Tuning an antibody Fv against a cyanobacterial protein

The starting design was an antibody Fv of 221 residues, modelled against a putative restriction endonuclease domain-containing protein from Cyanophyceae. All structures and binding outcomes here were computed, and none came from an experiment.

Target sequence: MPDWTIEILSPGQSYTEVVKNILHCLSHGTQMGWLIDPAEQLVFVYCPNQSTAFYEEMEAKLPVPDFAEAFDLTVKELFAWLKE

Starting design: VH: QVQLTESGPGLVAPSQSLSITCTVSGFSLTDYSVHWVRQPPGKGLEWLVVIFTSGFAIYNSALKSRLSISKDNSKSQVFLKMNSLQTDDTAMYYCARFKGKEYWGQGTTLTVSS VL: DIELTQSPATLSVTPGDSVSLSCRASQSVGSYLHWYQQKSHESPRLLIKYASQLVSGIPSRFSGSGSGTDFTLSINSVETEDFGMYFCQQRNRTPYTFGGGTKLEIK

The predicted pose of the binder on its target:
């Protein structure tokens, strides 16, 4: 299982289906999951034994796993990259 | 001009249900999420729920079994329903937009009393 | 749920005094901590977002600092319109939670 799983929601795709996959990874050793919703410009963040977090504000810094702690990315920067 | 306005029944008996409506103007519910927050008299604030543009929602887990949220994009309205009301649900109920510039409604008072 | 403990419960000051309000989280919230002002019979007003970012239109006498579990709102030279309630809010994890508040009142 990956330490960090990243899922990007496709148009028309159910949140529930993607969340189930992320939760499955978390139950098998994954440290963090991101569900990126490009239409809403929103990132949900899932961690083991923690409630859901979400980041919708452009200046919000996105949480990253401990091994990537030097990585500094905002919601705005993420979605600017994805437009490329 | 961005505005959120709450409306509701005011007074409700225990064990009944309520529906509070947030009517928005100056922005579209297809572009912004809406949050609900309540404040009991003389007390702090309690976050209840967010509804996203897709209609997906995240509830405060302490209230999840009693809350439901929906919206009508064409009417610019968000609906908060709460079941099994008790006197400690008495509070000012606010809807708010947090994304971008933050706006709050003026709130509507709910009193749960026999 | 992440608890936020605000202290002191009440601050009594004279206009012109400088003050600091404390907010402590039961676990780290990183920098996902916001500050609100609320006057009687009004909706909350956002002052500071992300621990230290002053909201547009808020006077520069307000400032915020801290990260992790310990946060401070400072008001340099309190003005008469500053009296009211102050709440901290965390947005690190759902449910979003608020502190119990600090009342800033005239001495």
């Amino acid at each position: 299982m990956p330490d960090w799983t990243i899922e990007i929601l496709s148009p028309g795709q159910s949140y529930t289906e993607v969340v189930k996959n992320i939760l499955h990874c978390l139950s098998h050793g994954t440290q963090m999951g991101w569900l990126i919703d490009p239409a809403e410009q929103l990132v949900f963040v899932y961690c083991p034994n923690q409630s859901t977090a979400f980041y919708e504000e452009m200046e919000a810094k996105l949480p990253v796993p401990d091994f990537a702690e030097a990585f500094d990315l905002t919601v705005k920067e993420l979605f600017a990259w994805l437009k490329e | 001009q961005v505005q959120l306005t709450e409306s509701g029944p005011g007074l409700v008996a225990p064990s009944q249900s309520l529906s509070i409506t947030c009517t928005v103007s100056g922005f579209s519910l297809t572009d912004y999420s809406v949050h609900w927050v309540r404040q009991p008299p003389g007390k702090g604030l309690e976050w209840l729920v967010v509804i996203f543009t897709s209609g997906f929602a995240i509830y405060n887990s302490a209230l999840k079994s009693r809350l439901s949220i929906s919206k009508d994009n064409s009417k610019s309205q968000v609906f908060l329903k709460m079941n099994s009301l008790q006197t400690d649900d008495t509070a000012m109920y606010y809807c708010a937009r947090f994304k971008g510039k933050e706006y709050w409604g003026q709130g509507t008072t709910l009193t749960v009393s026999s | 749920d992440i608890e936020l403990t605000q202290s002191p419960a009440t601050l009594s000051v004279t206009p012109g005094d400088s003050v600091s309000l404390s907010c402590r989280a039961s676990q780290s919230v990183g920098s996902y901590l916001h500050w609100y002002q609320q006057k009687s019979h009004e909706s909350p007003r956002l002052l500071i977002k992300y621990a230290s970012q002053l909201v547009s239109g808020i006077p520069s006498r307000f400032s915020g600092s801290g990260s992790g579990t310990d946060f401070t709102l400072s008001i340099n030279s309190v003005e008469t319109e500053d009296f009211g309630m102050y709440f901290c809010q965390q947005r690190n994890r759902t449910p979003y939670t608020f502190g119990g508040g600090t009342k800033l009142e005239i001495k």

Binder residues carry a VH or VL label and are numbered sequentially along each chain, without an antibody numbering scheme.

The Fv sat across a set of target strands and their adjoining loops. VH H35, V50, F52 and I58 gathered around target F54, along with VL T94 and Y96, while VH F56 rested against target Y15 and F44. The backbone of VL CDR3 hydrogen-bonded along the target stretch from S51 to Y55. Target glutamates supplied further polar contacts, with E40 and E56 facing VH, and E57 and E59 facing VL. Each mutant was made from the best design so far, called the parent sequence.

1. Predicted binding with VH F52I worsened sharply. The CDR2 phenylalanine had lain against target E40, L42, F44 and F54. Isoleucine kept the hydrophobic partners and reached target Y15, but lost E40. VH H35 and VL T94 also came away from target F54, and VH T53 lost its backbone hydrogen bond to target E40. Despite some new VL contacts, a branched side chain seemed a poor substitute for the flat ring.

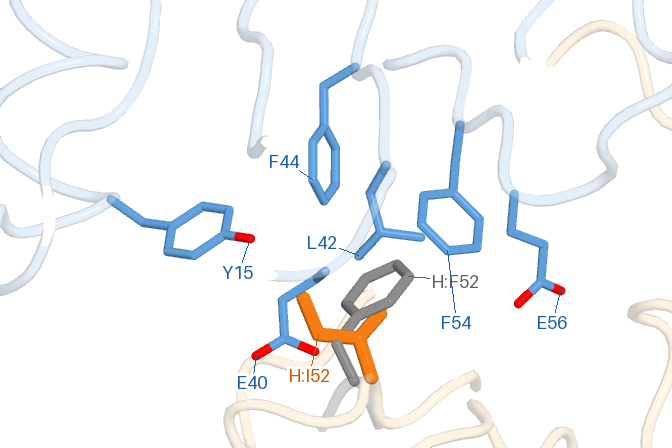
VH F52I, with the old side chain in gray, the new one in orange, and target residues including L42, F44 and F54 in blue. Dashes in these pictures mark polar contacts in a single prediction; the text goes by what most predictions agree on, which may be fewer bonds.

2. I'd call VL Y50N neutral for predicted binding. The CDR2 tyrosine had hydrogen-bonded to target E57 and covered E57, E59 and A60, whereas asparagine only grazed E59. Those loop contacts apparently contributed little on balance, and the parent sequence stayed.

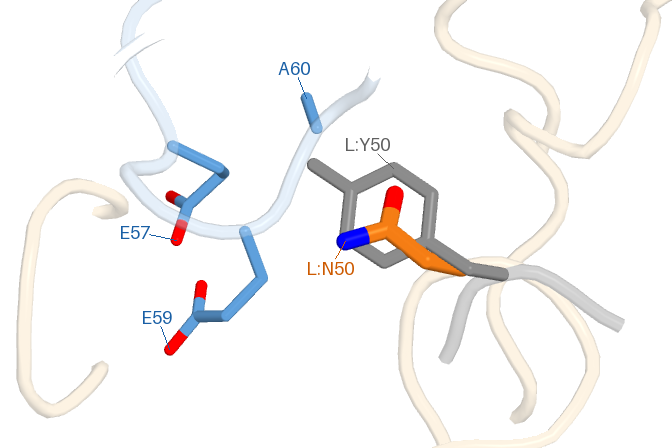
VL Y50N beside target E57, E59 and A60.

3. The VL T94Y mutant was built from the parent sequence, and was predicted to be much the weaker binder. This CDR3 threonine had hydrogen-bonded to target S51 and T52 while touching F54. The mutant could not be placed reliably on the target, so its contacts are unknown. One possibility is that the large ring did not fit where the backbones ran close together.

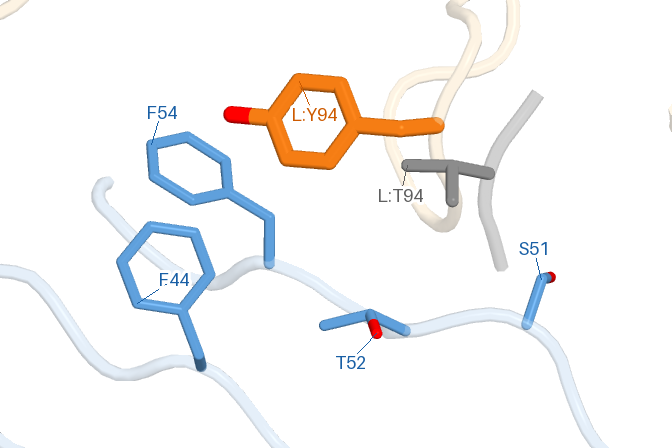
VL T94Y with target F44, S51, T52 and F54.

4. For the mutant combining VH T53Y and VL Y50K, computed binding was weaker than that of the parent sequence. In VH CDR2, tyrosine gave up threonine's hydrogen bonding to target E40 and bonded to E56 instead, while VH H35 lost its contacts with target F54 and E56. The new VL lysine merely skimmed target E59 and A60, and neighbouring VL K49 lost its salt bridge to E59. Either replacement, or both, could have been responsible.

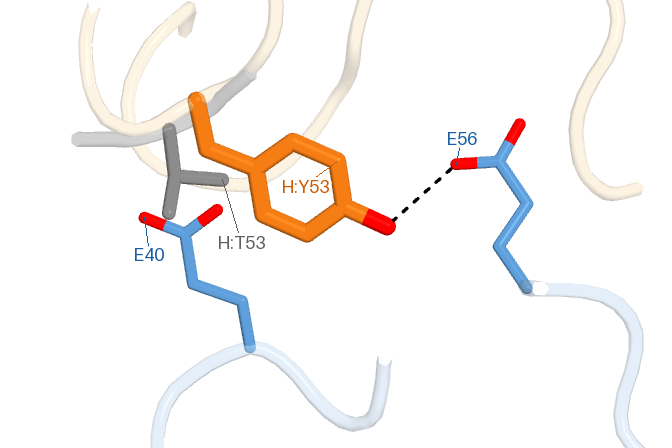
VH T53Y near target E40 and E56.

5. VH T53S had essentially no effect on predicted binding, and was not kept. Serine preserved threonine's hydrogen bonding and packing with target E40, which suggested that the methyl group was dispensable. Across the interface, VL R93 lost touch with target V45 and A53 at no evident cost.

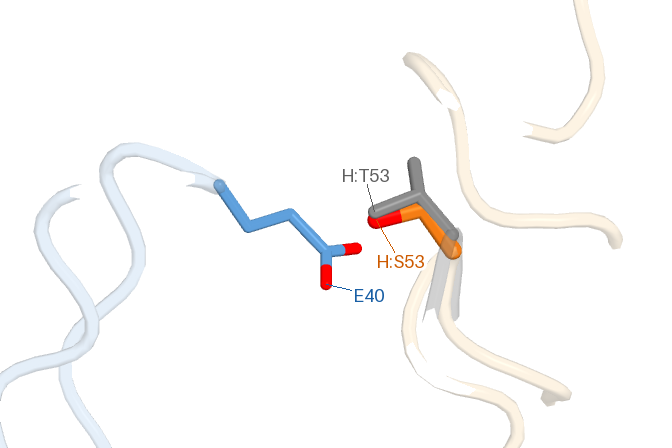
VH T53S next to target E40.

6. Modelled binding with VL Y32F held steady. Without its hydroxyl, this CDR1 ring lost a hydrogen bond to the backbone of target K61, but it stayed against Y55 and picked up A60. VH S54 also met target Y15. The added packing may have offset the missing bond, and the parent sequence was retained.

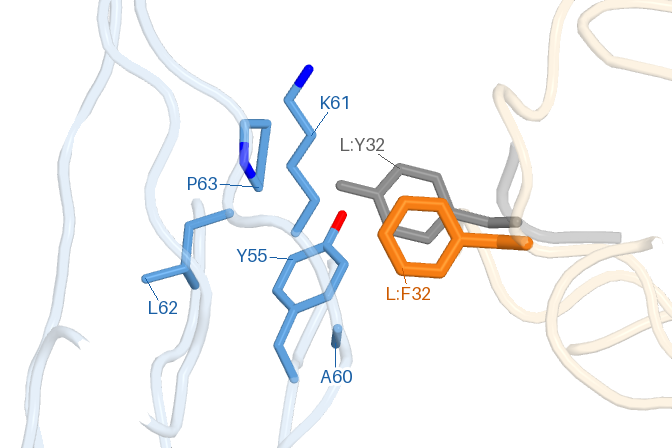
VL Y32F with target Y55 and the stretch from A60 to P63.

7. I'd call VH T53G together with VL N92A a winner for predicted binding. Glycine kept only the backbone hydrogen bond to target E40, while adjacent VH S54 gained its own backbone bond to E40 and settled against target Y15. In VL CDR3, alanine just brushed target A53 and Y55, where asparagine had made a backbone bond to Y55. VH F52 left target E40, and VL R93 lost its bonds to the target backbone. Glycine may have let the VH loop seat differently, though neither replacement was tested alone. Both entered the parent sequence.

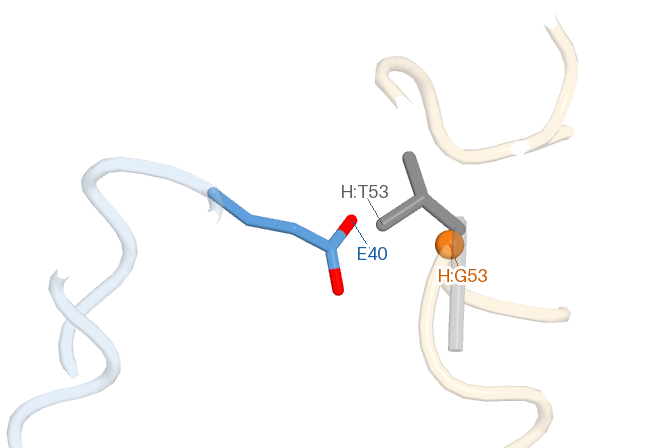
VH T53G next to target E40.

8. The VH F52Y mutant, made from this new parent sequence, was a far weaker binder in the prediction. Phenylalanine had nestled among target L42, F44 and F54, and no dependable arrangement emerged for tyrosine. A plausible reading is that this greasy patch offered the added hydroxyl too little room or no polar partner.

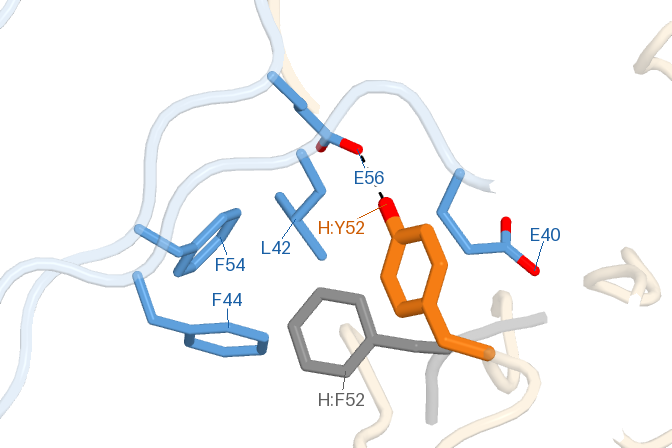
VH F52Y with target E40, L42, F44, F54 and E56.

9. For the VL Y96W mutant, computed binding was stronger than that of the parent sequence. Old and new CDR3 rings alike leaned on target F54, and VH H35 lost its hydrogen bond to target E56, so the contacts alone did not explain the gain. The broader indole may have covered F54 more fully. The replacement was carried forward.

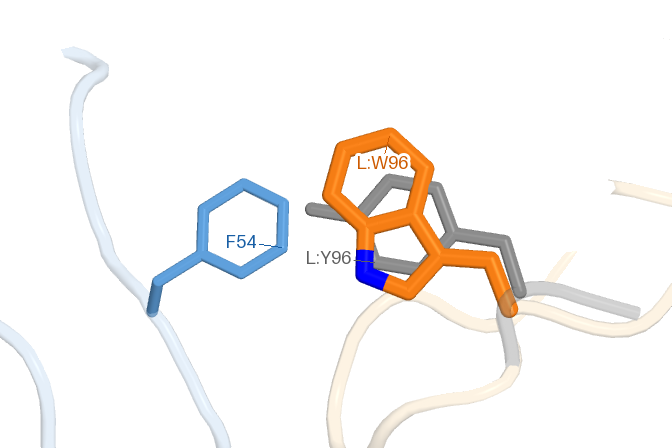
VL Y96W beside target F54.

10. VL R93L made no real difference to predicted binding. The CDR3 arginine had lain against target Q50 and hydrogen-bonded to it, while leucine made only glancing contact from Q50 to A53. The backbone bond from VL A92 to target Y55, which had reappeared in the parent sequence, was also lost. Arginine seemed inessential, but it stayed.

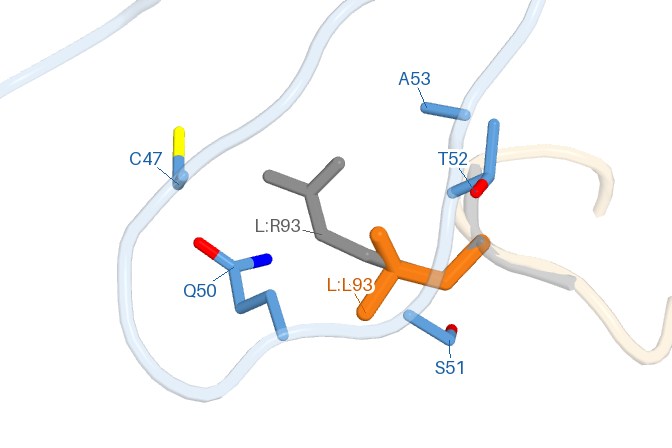
VL R93L with target C47 and Q50 through A53.

11. Expected binding with VL Q53K held level. Glutamine and lysine each made only faint contact with target E59 from CDR2. A positive charge near a glutamate can look attractive, but no salt bridge formed, and the replacement was not adopted.

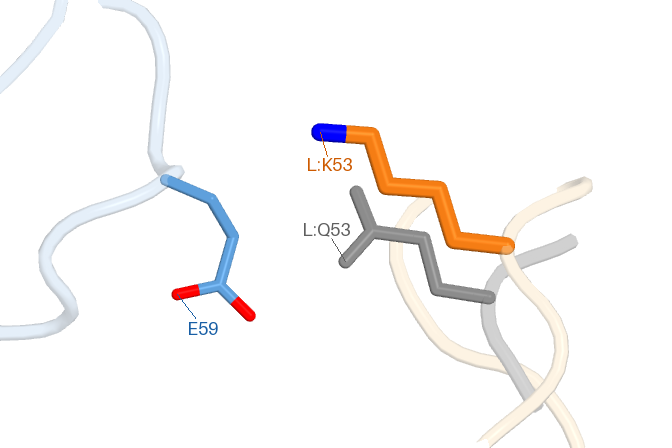
VL Q53K near target E59.

12. I'd call VL Y32H a winner for modelled binding. Histidine kept tyrosine's contact with target Y55 and its hydrogen bond to the K61 backbone, and added packing against A60 and K61. VH H35 also regained its bond to target E56. Phenylalanine had reached target A60 while giving up the hydrogen bond, so the smaller polar ring may have succeeded by offering both. It joined the parent sequence.

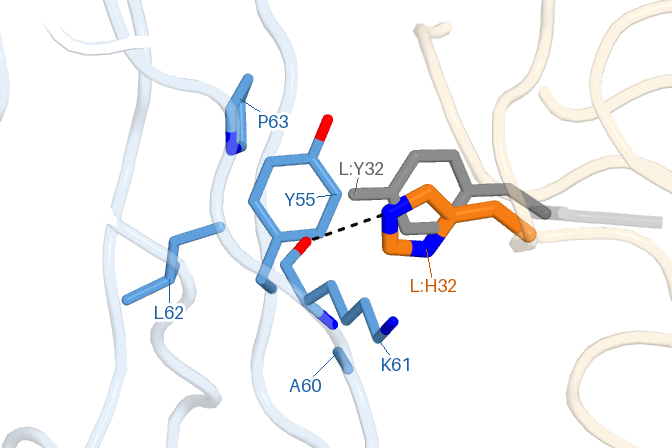
VL Y32H with target Y55, A60, K61, L62 and P63.

13. The mutant carrying VH F98L and VL Y50H was predicted to bind neither more strongly nor more weakly than the parent sequence. In VH CDR3, phenylalanine had scarcely reached target E56 and E57, and leucine only grazed E57. The VL histidine still covered target E57, E59 and A60 but lacked the hydrogen bond to E57. Both changes looked peripheral, and neither was kept.

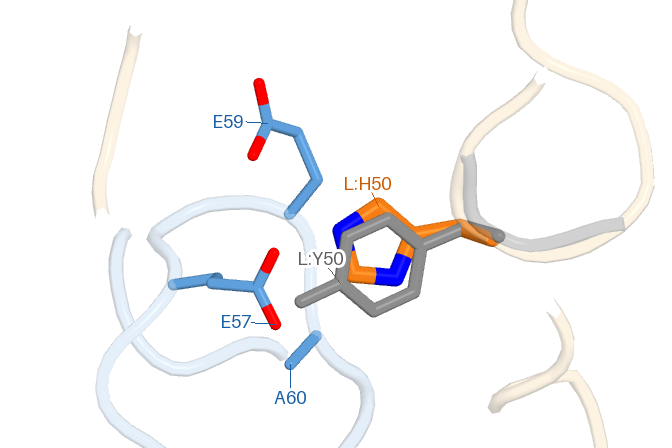
VL Y50H beside target E57, E59 and A60.

14. With VL Y50I and VL A92M together, computed binding was on par with that of the parent sequence. Isoleucine touched target E59 and A60 but left E57, which also lost its salt bridge with VL R91. Methionine kept alanine's bond to target Y55, as one might expect of a bond made by the backbone. The result hinted that target E57 was no essential anchor, and the parent sequence stood.

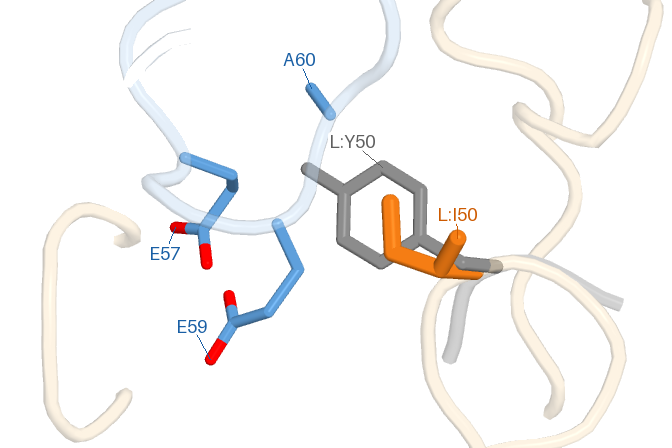
VL Y50I with target E57, E59 and A60.

15. VH S33M was strongly unfavorable for predicted binding. The small CDR1 serine had hydrogen-bonded to target E56, whereas methionine pressed against L42, F54 and E56. VH H35 lost its own bond to target E56, VH G53 lost its bond to target E40, and VH I58 traded target F44 for T52. The extra bulk probably disturbed these neighbours and left a carboxylate short of polar partners.

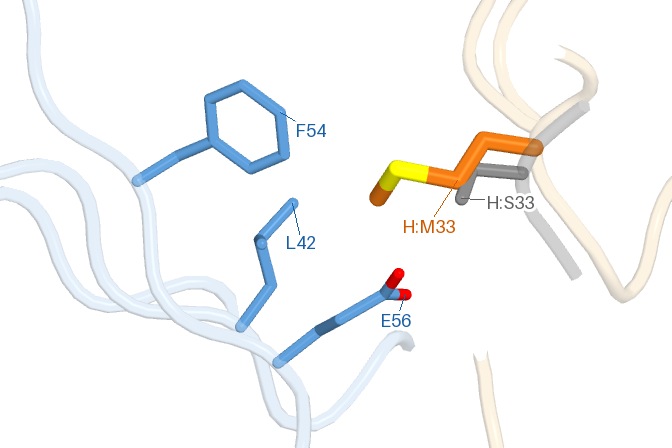
VH S33M among target L42, F54 and E56.

16. Predicted binding with VH F56V and VL A92S held. In VH CDR2, valine kept phenylalanine's contact with target Y15 but no longer reached F44. Serine maintained the backbone bond to target Y55, and VL R93 gained contact with target A53. Unless the effects cancelled, this VH ring mattered less than VH F52. Neither replacement was carried forward.

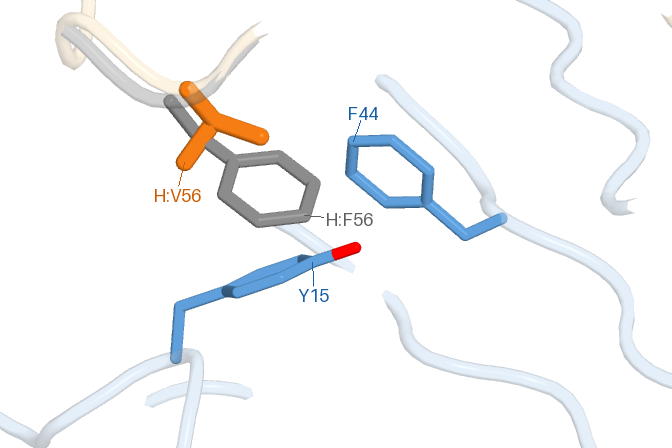
VH F56V near target Y15 and F44.

17. I'd call VL Y50A neutral for computed binding. Alanine shed tyrosine's hydrogen bond and packing along the target loop, leaving a light touch on E59, while VL R91 gained packing against target E57. As with asparagine, the ring appeared dispensable, and the parent sequence was unchanged.

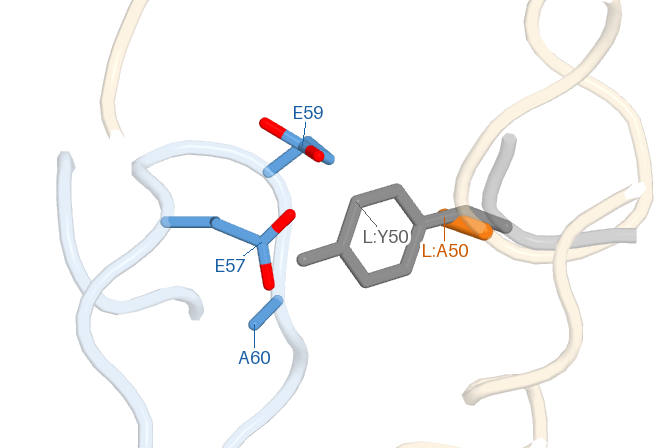
VL Y50A beside target E57, E59 and A60.

The best design overall was mutant 12, which combined VH T53G with VL Y32H, N92A and Y96W. It was predicted to bind far better than the starting design, with a confidently modelled interface.

Final design: VH: QVQLTESGPGLVAPSQSLSITCTVSGFSLTDYSVHWVRQPPGKGLEWLVVIFGSGFAIYNSALKSRLSISKDNSKSQVFLKMNSLQTDDTAMYYCARFKGKEYWGQGTTLTVSS VL: DIELTQSPATLSVTPGDSVSLSCRASQSVGSHLHWYQQKSHESPRLLIKYASQLVSGIPSRFSGSGSGTDFTLSINSVETEDFGMYFCQQRARTPWTFGGGTKLEIK

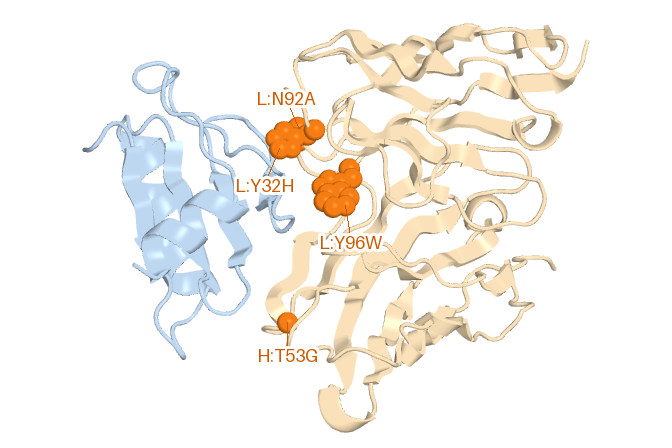
The whole final complex, with the target in pale blue, the binder in pale orange, and side chains that differ from the start as orange spheres.

What this target wants, as far as the predictions go, is a well-fitted aromatic core around its L42, F44 and F54. They favor phenylalanine at VH 52 and tryptophan at VL 96, supported by VH H35, V50 and I58. Beside that core they favor small polar residues, with serine at VH 33 for target E56 and threonine at VL 94 along target S51 and T52. Histidine at VL 32 suits target Y55, A60 and K61. Glycine at VH 53, beside target E40, is favored as a pair with alanine at VL 92.

The predictions leave more freedom at VL 50, 53 and 93, and apparently at VL 92 and VH 56 and 98, though those were changed only in pairs. They argue against isoleucine or tyrosine at VH 52, against bulk at VH 33 or VL 94, and against combining VH T53Y with VL Y50K. Simply adding lysine near the target's acidic loop brought no predicted gain.